Nanobody variants against PqqD

The target is pyrroloquinoline quinone biosynthesis protein PqqD from Micrococcaceae: MAEQVWRVGPDVAFVQSPDGGRVAVLNLEQEVPVILVGTAASVWNGLDGIRTEPELIEELARDYGTDASAIHGDVMGLIHDLSSSGTIELSPRESEAKQ

The starting binder is a nanobody, numbered sequentially along its chain: ELQLVESGGGLVQAGGSLTVSCAASGFTFILFVMGWSRQAPGKERELVAGIINKGSTKYADTVKGRFTISRDNAKNTLYLQMNSLKPEDTAMYYCARLGLSDWDLSEGSYWGQGTQVTVSG

Computed backbone of the complex, before any changes:
């Protein structure tokens, strides 16, 4: 069911702080970088082209000590916003080539 | 149902201290940047303090060193400790849910009905 994964878009530059708690993200078609902190930085760091949405959400839920269902809507909304701004894109999972 | 309920406001003498608090419900508190804003009569609302889920904080220059924001994620509660209060701190103080990524008030922010802080003298 989760055959697609999110990865950073091809025209996007970003810099992570050493602890991963802040991320500056610039879509090259935009003039101003966006600074992600808190939950948004954690989500960004998990959009690695390998984890599916359910896998990312389960990991965040464990990190926050809560249920995946309690955070699902907010995390999906954030992913949607990142996609809508052109900073991430949906792609086939790398293992999909064996199909 | 999303609710932010402020309490602890009141009348205090200049130089005094006051703590306001905010009980949050209806959303997953730990995910969000939380903050306190204030609005005095005839003035624009301003963000005075913000805090992310793991404790990093931000303050307006006008309150740095005097105000301390904190949160208790287990109790879904946000606090603002106000010290060395001045008459210009008189305002309605609002608890705000800012966002997943933002430190600033925005279109997506939510806030409660507020608690009045009045500093005399």
């Amino acid at each position: 069911m989760a055959e697609q994964v999110w990865r950073v878009g091809p025209d996007v530059a970003f810099v992570q702080s050493p602890d991963g708690g802040r991320v500056a993200v610039l879509n090259l078609e935009q003039e101003v970088p966006v600074i992600l902190v808190g939950t948004a930085a954690s989500v960004w760091n998990g959009l690695d082209g390998i984890r599916t949405e359910p896998e990312l959400i389960e990991e965040l839920a464990r990190d926050y000590g809560t249920d995946a269902s309690a955070i699902h809507g907010d995390v999906m909304g954030l992913i949607h916003d990142l996609s809508s701004s052109g900073t991430i894109e949906l792609s086939p999972r790398e293992s999909e080539a064996k199909q | 149902e999303l609710q932010l309920v402020e309490s602890g406001g009141g009348l205090v003498q200049a130089g005094g201290s006051l703590t306001v608090s905010c009980a949050a419900s209806g959303f997953t508190f730990i995910l969000f940047v939380m903050g306190w804003s204030r609005q005095a009569p005839g003035k624009e609302r301003e963000l005075v303090a913000g805090i992310i889920n793991k404790g990093s904080t931000k303050y307006a220059d006008t309150v740095k060193g005097r105000f301390t924001i904190s949160r208790d994620n287990a109790k879904n509660t946000l606090y603002l400790q106000m010290n060395s209060l001045k008459p210009e701190d008189t305002a309605m103080y609002y608890c705000a849910r800012l966002g997943l990524s933002d430190w600033d008030l925005s279109e997506g922010s939510y806030w409660g009905q507020g608690t009045q802080v009045t500093v005399s003298g």

All structures and binding outcomes here are computed rather than measured.

Trial 1 changes V to I at position 33 of the binder, in CDR1, where the valine only grazes target V37. What is the predicted binding outcome?

Result: An improvement, and this variant becomes the working design. I33 still only grazes target V37, but binder S101 gains a backbone hydrogen bond with that residue. The larger side chain may help settle CDR3 against the target.

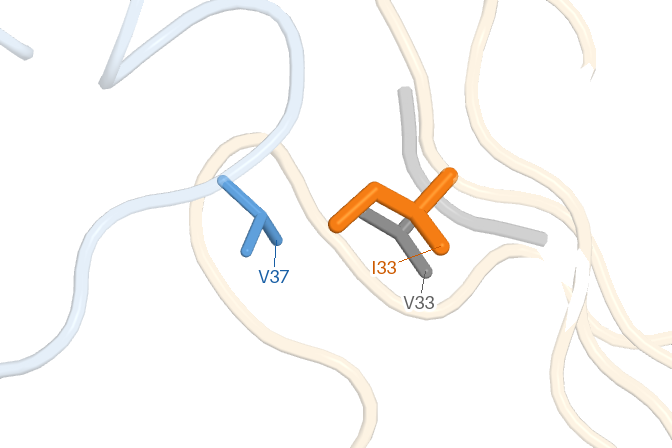
V to I at position 33 beside target V37, with the old side chain gray, the new one orange and the target blue. The close-ups each come from a single predicted structure, whose polar contacts are dashed; a bond that most other predictions lack is treated as absent in the text.

Trial 2 changes N to M at position 53, in CDR2, where the asparagine hydrogen bonds to target T39 and Y64. Should this be considered a gain-of-binding variant?

Result: No, it is predicted to lose much of its binding and is dropped. No reliable bound structure emerges. Methionine lacks the amide group and probably cannot replace those bonds.

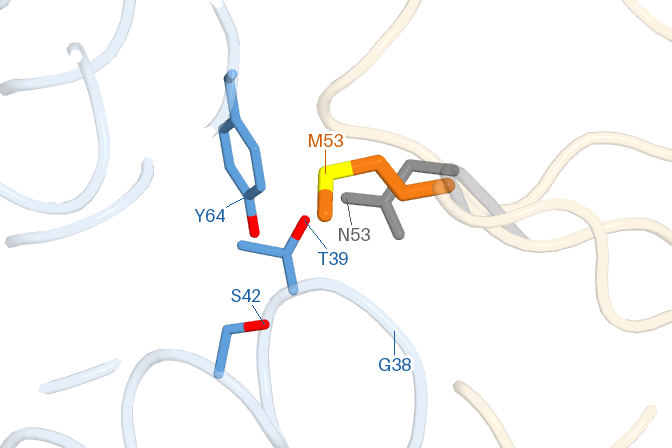
N to M at position 53, overlaid on the earlier pose, with target G38, T39, S42 and Y64.

Trial 3 changes L to S at position 100, in CDR3. The leucine rests against target T39, D74 and L78 and forms backbone hydrogen bonds with T39 and A40. Does the edit impair binding?

Result: Yes, predicted binding is severely impaired, so the leucine stays. The variant cannot be placed with confidence. Small, polar serine likely leaves the leucine's space unfilled.

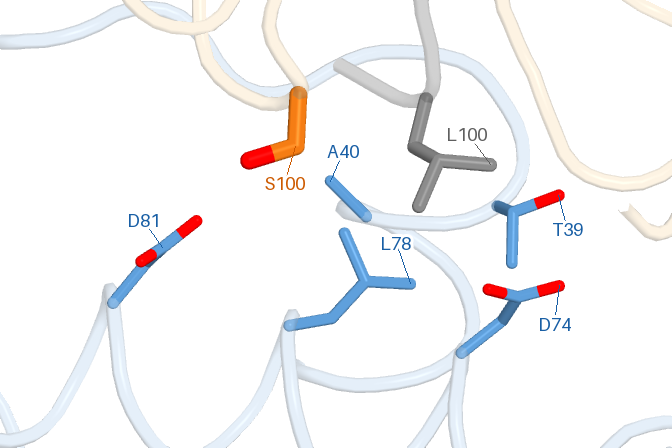
L to S at position 100, with target T39, A40, D74 and L78.

Trial 4 changes L to V at position 31, in CDR1. The leucine nestles among target Y64, I71 and D74, and its backbone hydrogen bonds to T39. Does this favour or disfavour binding?

Result: It strongly disfavours modelled binding and is not kept. How the variant would sit is uncertain, but valine may be too short to reach this largely hydrophobic patch.

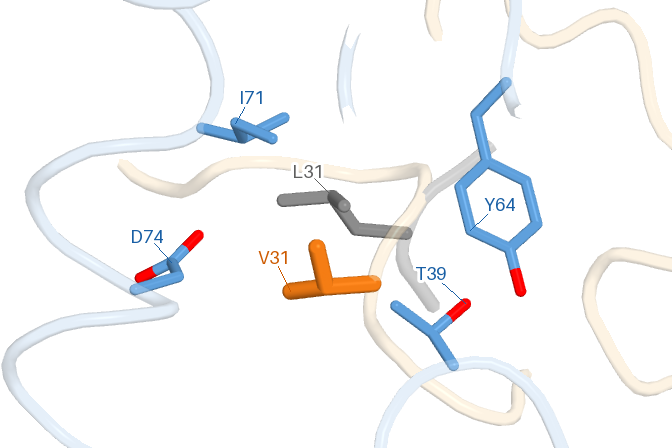
L to V at position 31, with target T39, Y64, I71 and D74.

Trial 5 changes K to D at position 54, in CDR2, where the lysine brushes target S42. What happens to binding?

Result: It is predicted to improve, and the edit joins the working design. D54 has no stable target contact. Binder I52 moves its contact from target G38 to V37, and binder L100 loses touch with target L78. These changes do not explain the gain.

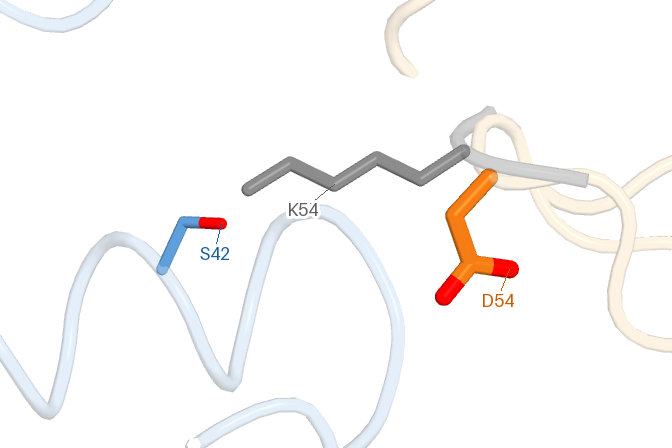
K to D at position 54, with target S42.

Trial 6 changes F to R at position 32, in CDR1, and N to S at position 53. The phenylalanine lies against target D74, and the asparagine hydrogen bonds to target T39. Is this a gain-of-binding variant?

Result: No, a large loss is predicted, with no dependable bound arrangement, and both edits are dropped. Losing the ring, the amide or both could be responsible.

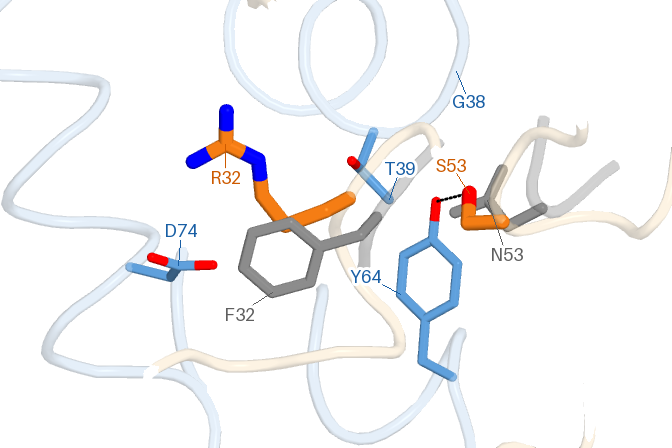
F to R at position 32 and N to S at position 53, with target T39, Y64 and D74.

Trial 7 changes F to Y at position 32 and S to G at position 101, in CDR3. The phenylalanine contacts target D74, and the serine shares a backbone hydrogen bond with target V37. Does the pair impair binding?

Result: No, it improves predicted binding, and both edits enter the working design. Y32 still lies against target D74 and adds a hydrogen bond to it, while G101 keeps the backbone bond. Binder L100 regains target L78, and binder K58 comes near the likewise positive target R22. A hydroxyl suits an acidic partner and may contribute, but neither edit can be credited alone.

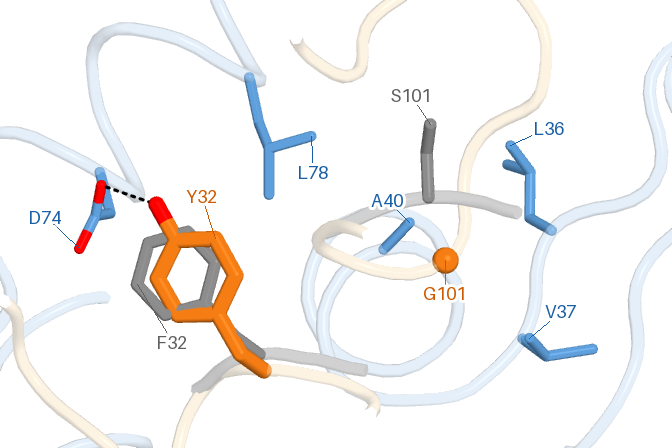
F to Y at position 32 and S to G at position 101, with target V37, D74 and L78.

Trial 8 changes L to A at position 31, where the leucine touches target Y64, I71 and D74. Is binding favoured or disfavoured?

Result: It is heavily disfavoured in the prediction, and the edit is discarded. No convincing complex is obtained. Like valine, alanine probably falls short of the patch.

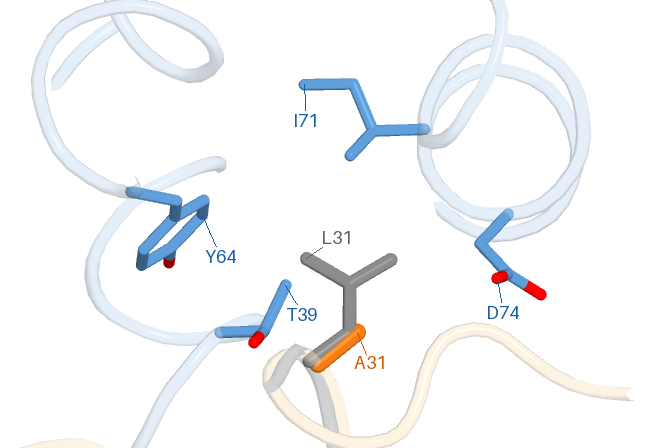
L to A at position 31, overlaid on the earlier pose, with target T39, Y64, I71 and D74.

Trial 9 changes Y to V at position 32, where the tyrosine leans on target D74 and hydrogen bonds to it. What is the binding outcome?

Result: A large predicted reduction, so the tyrosine stays. The variant's placement is unresolved. Valine has neither ring nor hydroxyl, so it likely gives up both interactions.

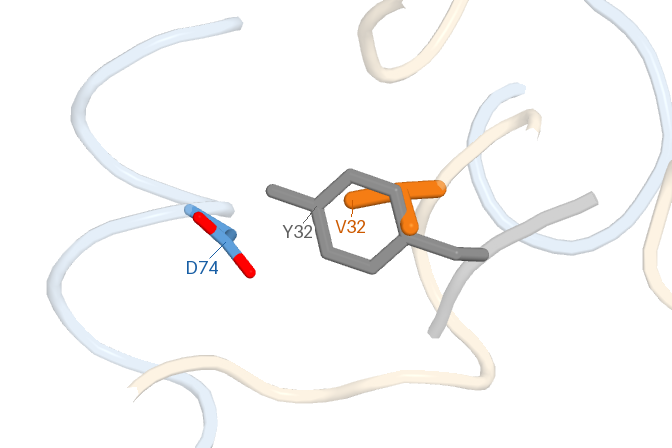
Y to V at position 32, with target D74.

Trial 10 changes I to H at position 33 and D to E at position 104, in CDR3. The isoleucine grazes target V37, and the aspartate has no lasting target contact. Does this variant gain binding?

Result: No, computed binding falls sharply, and neither edit is kept. H33 presses on target V37 and the binder shifts. Binder L31 gains packing against target T39, binder L100 loses its backbone bond with T39, and binder K58 leaves target R22. Histidine may crowd the interface, though the two edits are not separated.

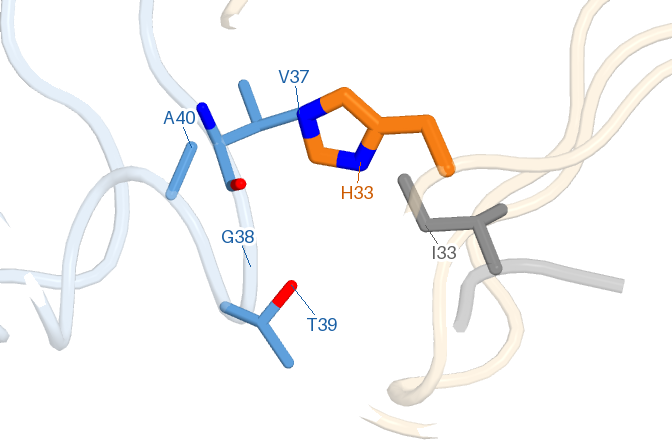
I to H at position 33, with target V37, G38, T39 and A40.

Trial 11 changes L to I at position 100, where the leucine side chain meets target T39, D74 and L78. Does this impair binding?

Result: Yes, predicted binding is impaired, and the leucine is retained. I100 keeps both backbone bonds and touches target T39 and D74, but misses L78. Binder K58 also moves away from target R22. Branching nearer the backbone seems to fit this site less well.

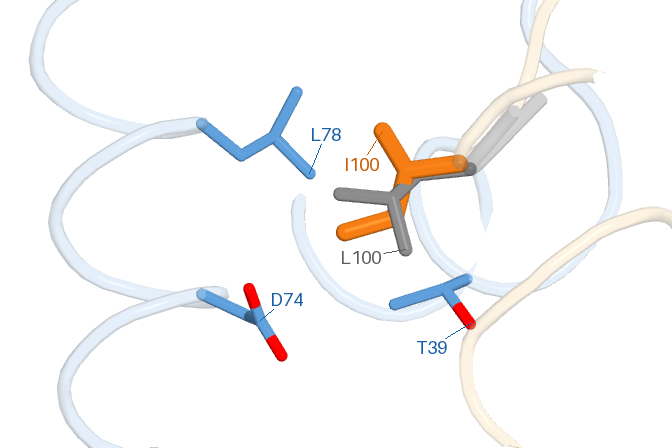
L to I at position 100, with target T39, D74 and L78.

Trial 12 changes D to E at position 102, in CDR3, where the aspartate sits against target L78. Does this favour or disfavour binding?

Result: It is predicted to do neither, and the working design stands. E102 keeps that contact and brings its negative charge near target D81, apparently at little net cost.

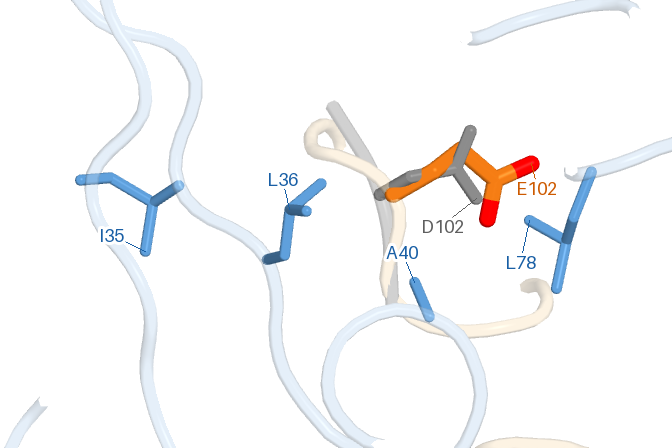
D to E at position 102, with target I35, L36, A40 and L78.

Trial 13 changes W to L at position 103, in CDR3, where the tryptophan rests on target V34. What is the effect on binding?

Result: No meaningful shift is predicted, and the edit is not adopted. L103 only brushes target I35, and binder K58 is no longer near target R22. The large ring appears dispensable.

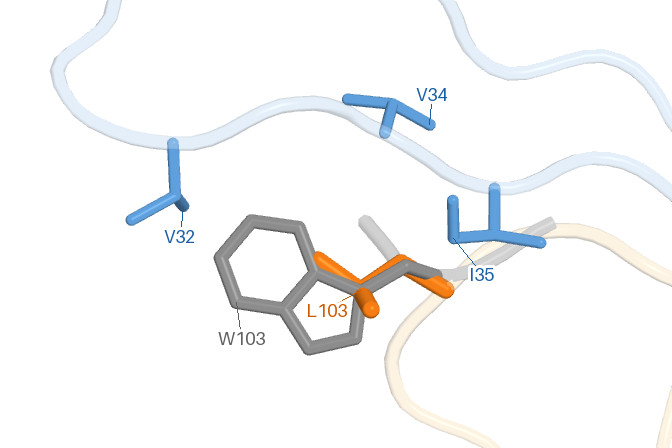
W to L at position 103, with target V32, V34 and I35.

Trial 14 changes L to V at position 31, this time in the current working design. The leucine still contacts target Y64, I71 and D74, with a backbone bond to T39. Should this count as a gain-of-binding variant?

Result: No, the predicted loss is large, and the edit is dropped. The binder shifts, leaving V31 against only target T39. Binder T28 loses its hydrogen bond to the backbone of target A70, and binder K58 parts from target R22. Leucine's reach may be what holds CDR1 in place.

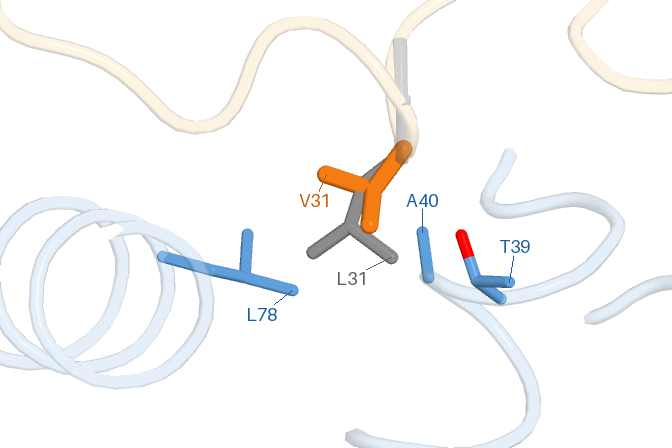
L to V at position 31, with the earlier binder overlaid on the new pose, near target T39, A40 and L78.

Trial 15 changes Y to A at position 32 and L to A at position 105, in CDR3. The tyrosine touches and hydrogen bonds to target D74, while the leucine has no consistent target contact. Do these edits impair binding?

Result: Yes, predicted binding is greatly impaired, and both are discarded. No trustworthy pose is found. Trial 9 suggests that removing the tyrosine could suffice, though position 105 may contribute.

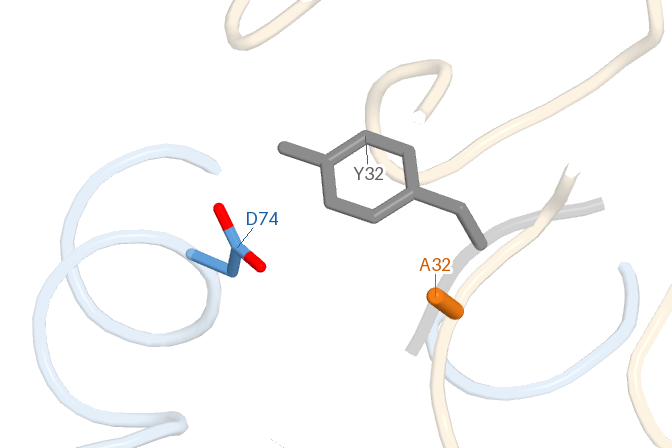
Y to A at position 32, with target D74.

Trial 16 changes L to F at position 31 and Y to W at position 32. The leucine meets target Y64, I71 and D74, and the tyrosine hydrogen bonds to D74. Does the pair favour or disfavour binding?

Result: It strongly disfavours computed binding and is not kept. Both positions retain their contacts, and F31 adds packing with target T39 and V75. Binder T28, N53 and W103 gain contacts with target I71, Y64 and V37 respectively, while binder L100 loses its packing against target T39. The contacts do not readily explain so large a loss, though the bulkier pair may strain the fit.

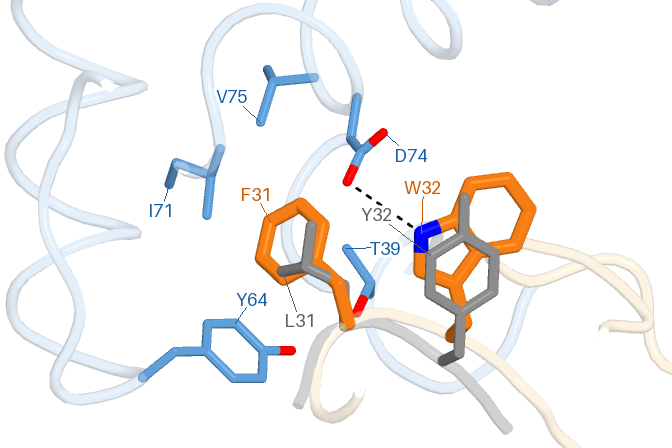
L to F at position 31 and Y to W at position 32, with target T39, Y64, I71, D74 and V75.

Trial 17 changes D to I at position 102, where the aspartate touches target L78. What is the binding outcome?

Result: No meaningful change is predicted, so the aspartate stays. I102 reaches target L36, L78 and L82. Binder W103 gains packing and a backbone bond with target I35, and binder K58 leaves target R22. Why the added contacts bring no benefit is unclear.

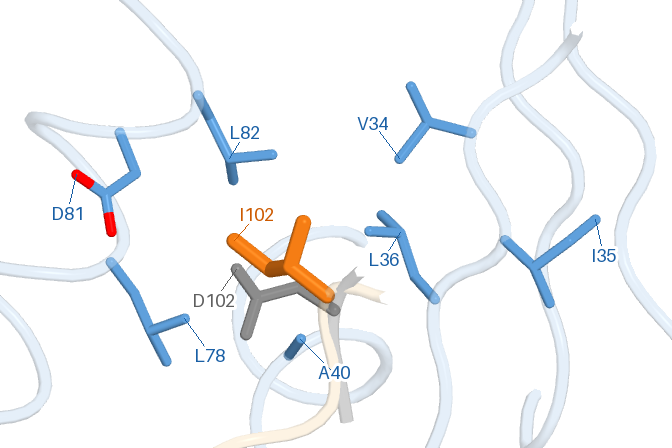
D to I at position 102, with target I35, L36, L78 and L82.

The best design overall is that of trial 7, carrying F to Y at position 32, V to I at position 33, K to D at position 54 and S to G at position 101. It is predicted to bind far better than the start, and its interface is modelled with moderate confidence.

Its sequence is: ELQLVESGGGLVQAGGSLTVSCAASGFTFILYIMGWSRQAPGKERELVAGIINDGSTKYADTVKGRFTISRDNAKNTLYLQMNSLKPEDTAMYYCARLGLGDWDLSEGSYWGQGTQVTVSG

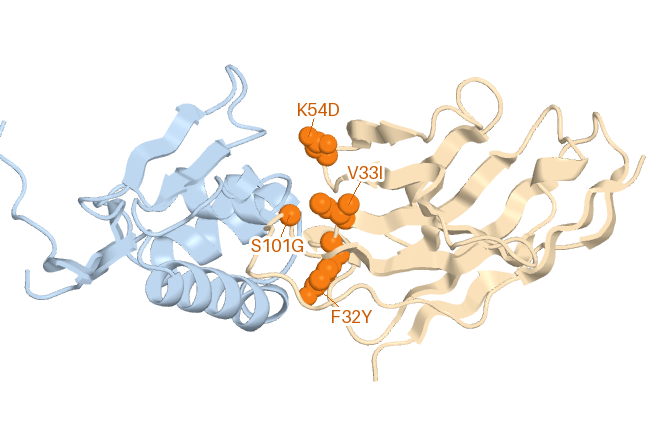
The whole final complex, with the target pale blue, the binder pale orange and side chains that differ from the start as orange spheres.

Against this target, the predictions favour an interface carried by binder positions 31, 32, 53 and 100. Leucine suits position 31, reaching target Y64, I71 and D74, and position 100, spanning target T39, D74 and L78. Position 32 does best with an aromatic ring against target D74, with tyrosine adding a hydrogen bond, and position 53 with asparagine bonding to target T39. The backbone at binder positions 100 and 101 pairs with target V37, T39 and A40.

Isoleucine at binder position 33 and aspartate at 54 are also favoured despite little direct contact, while 102 and 103 tolerate the substitutions tried. The predictions argue against shrinking 31, 32 or 100, putting isoleucine at 100 or methionine at 53, enlarging 31 and 32 together, and pairing histidine at 33 with glutamate at 104.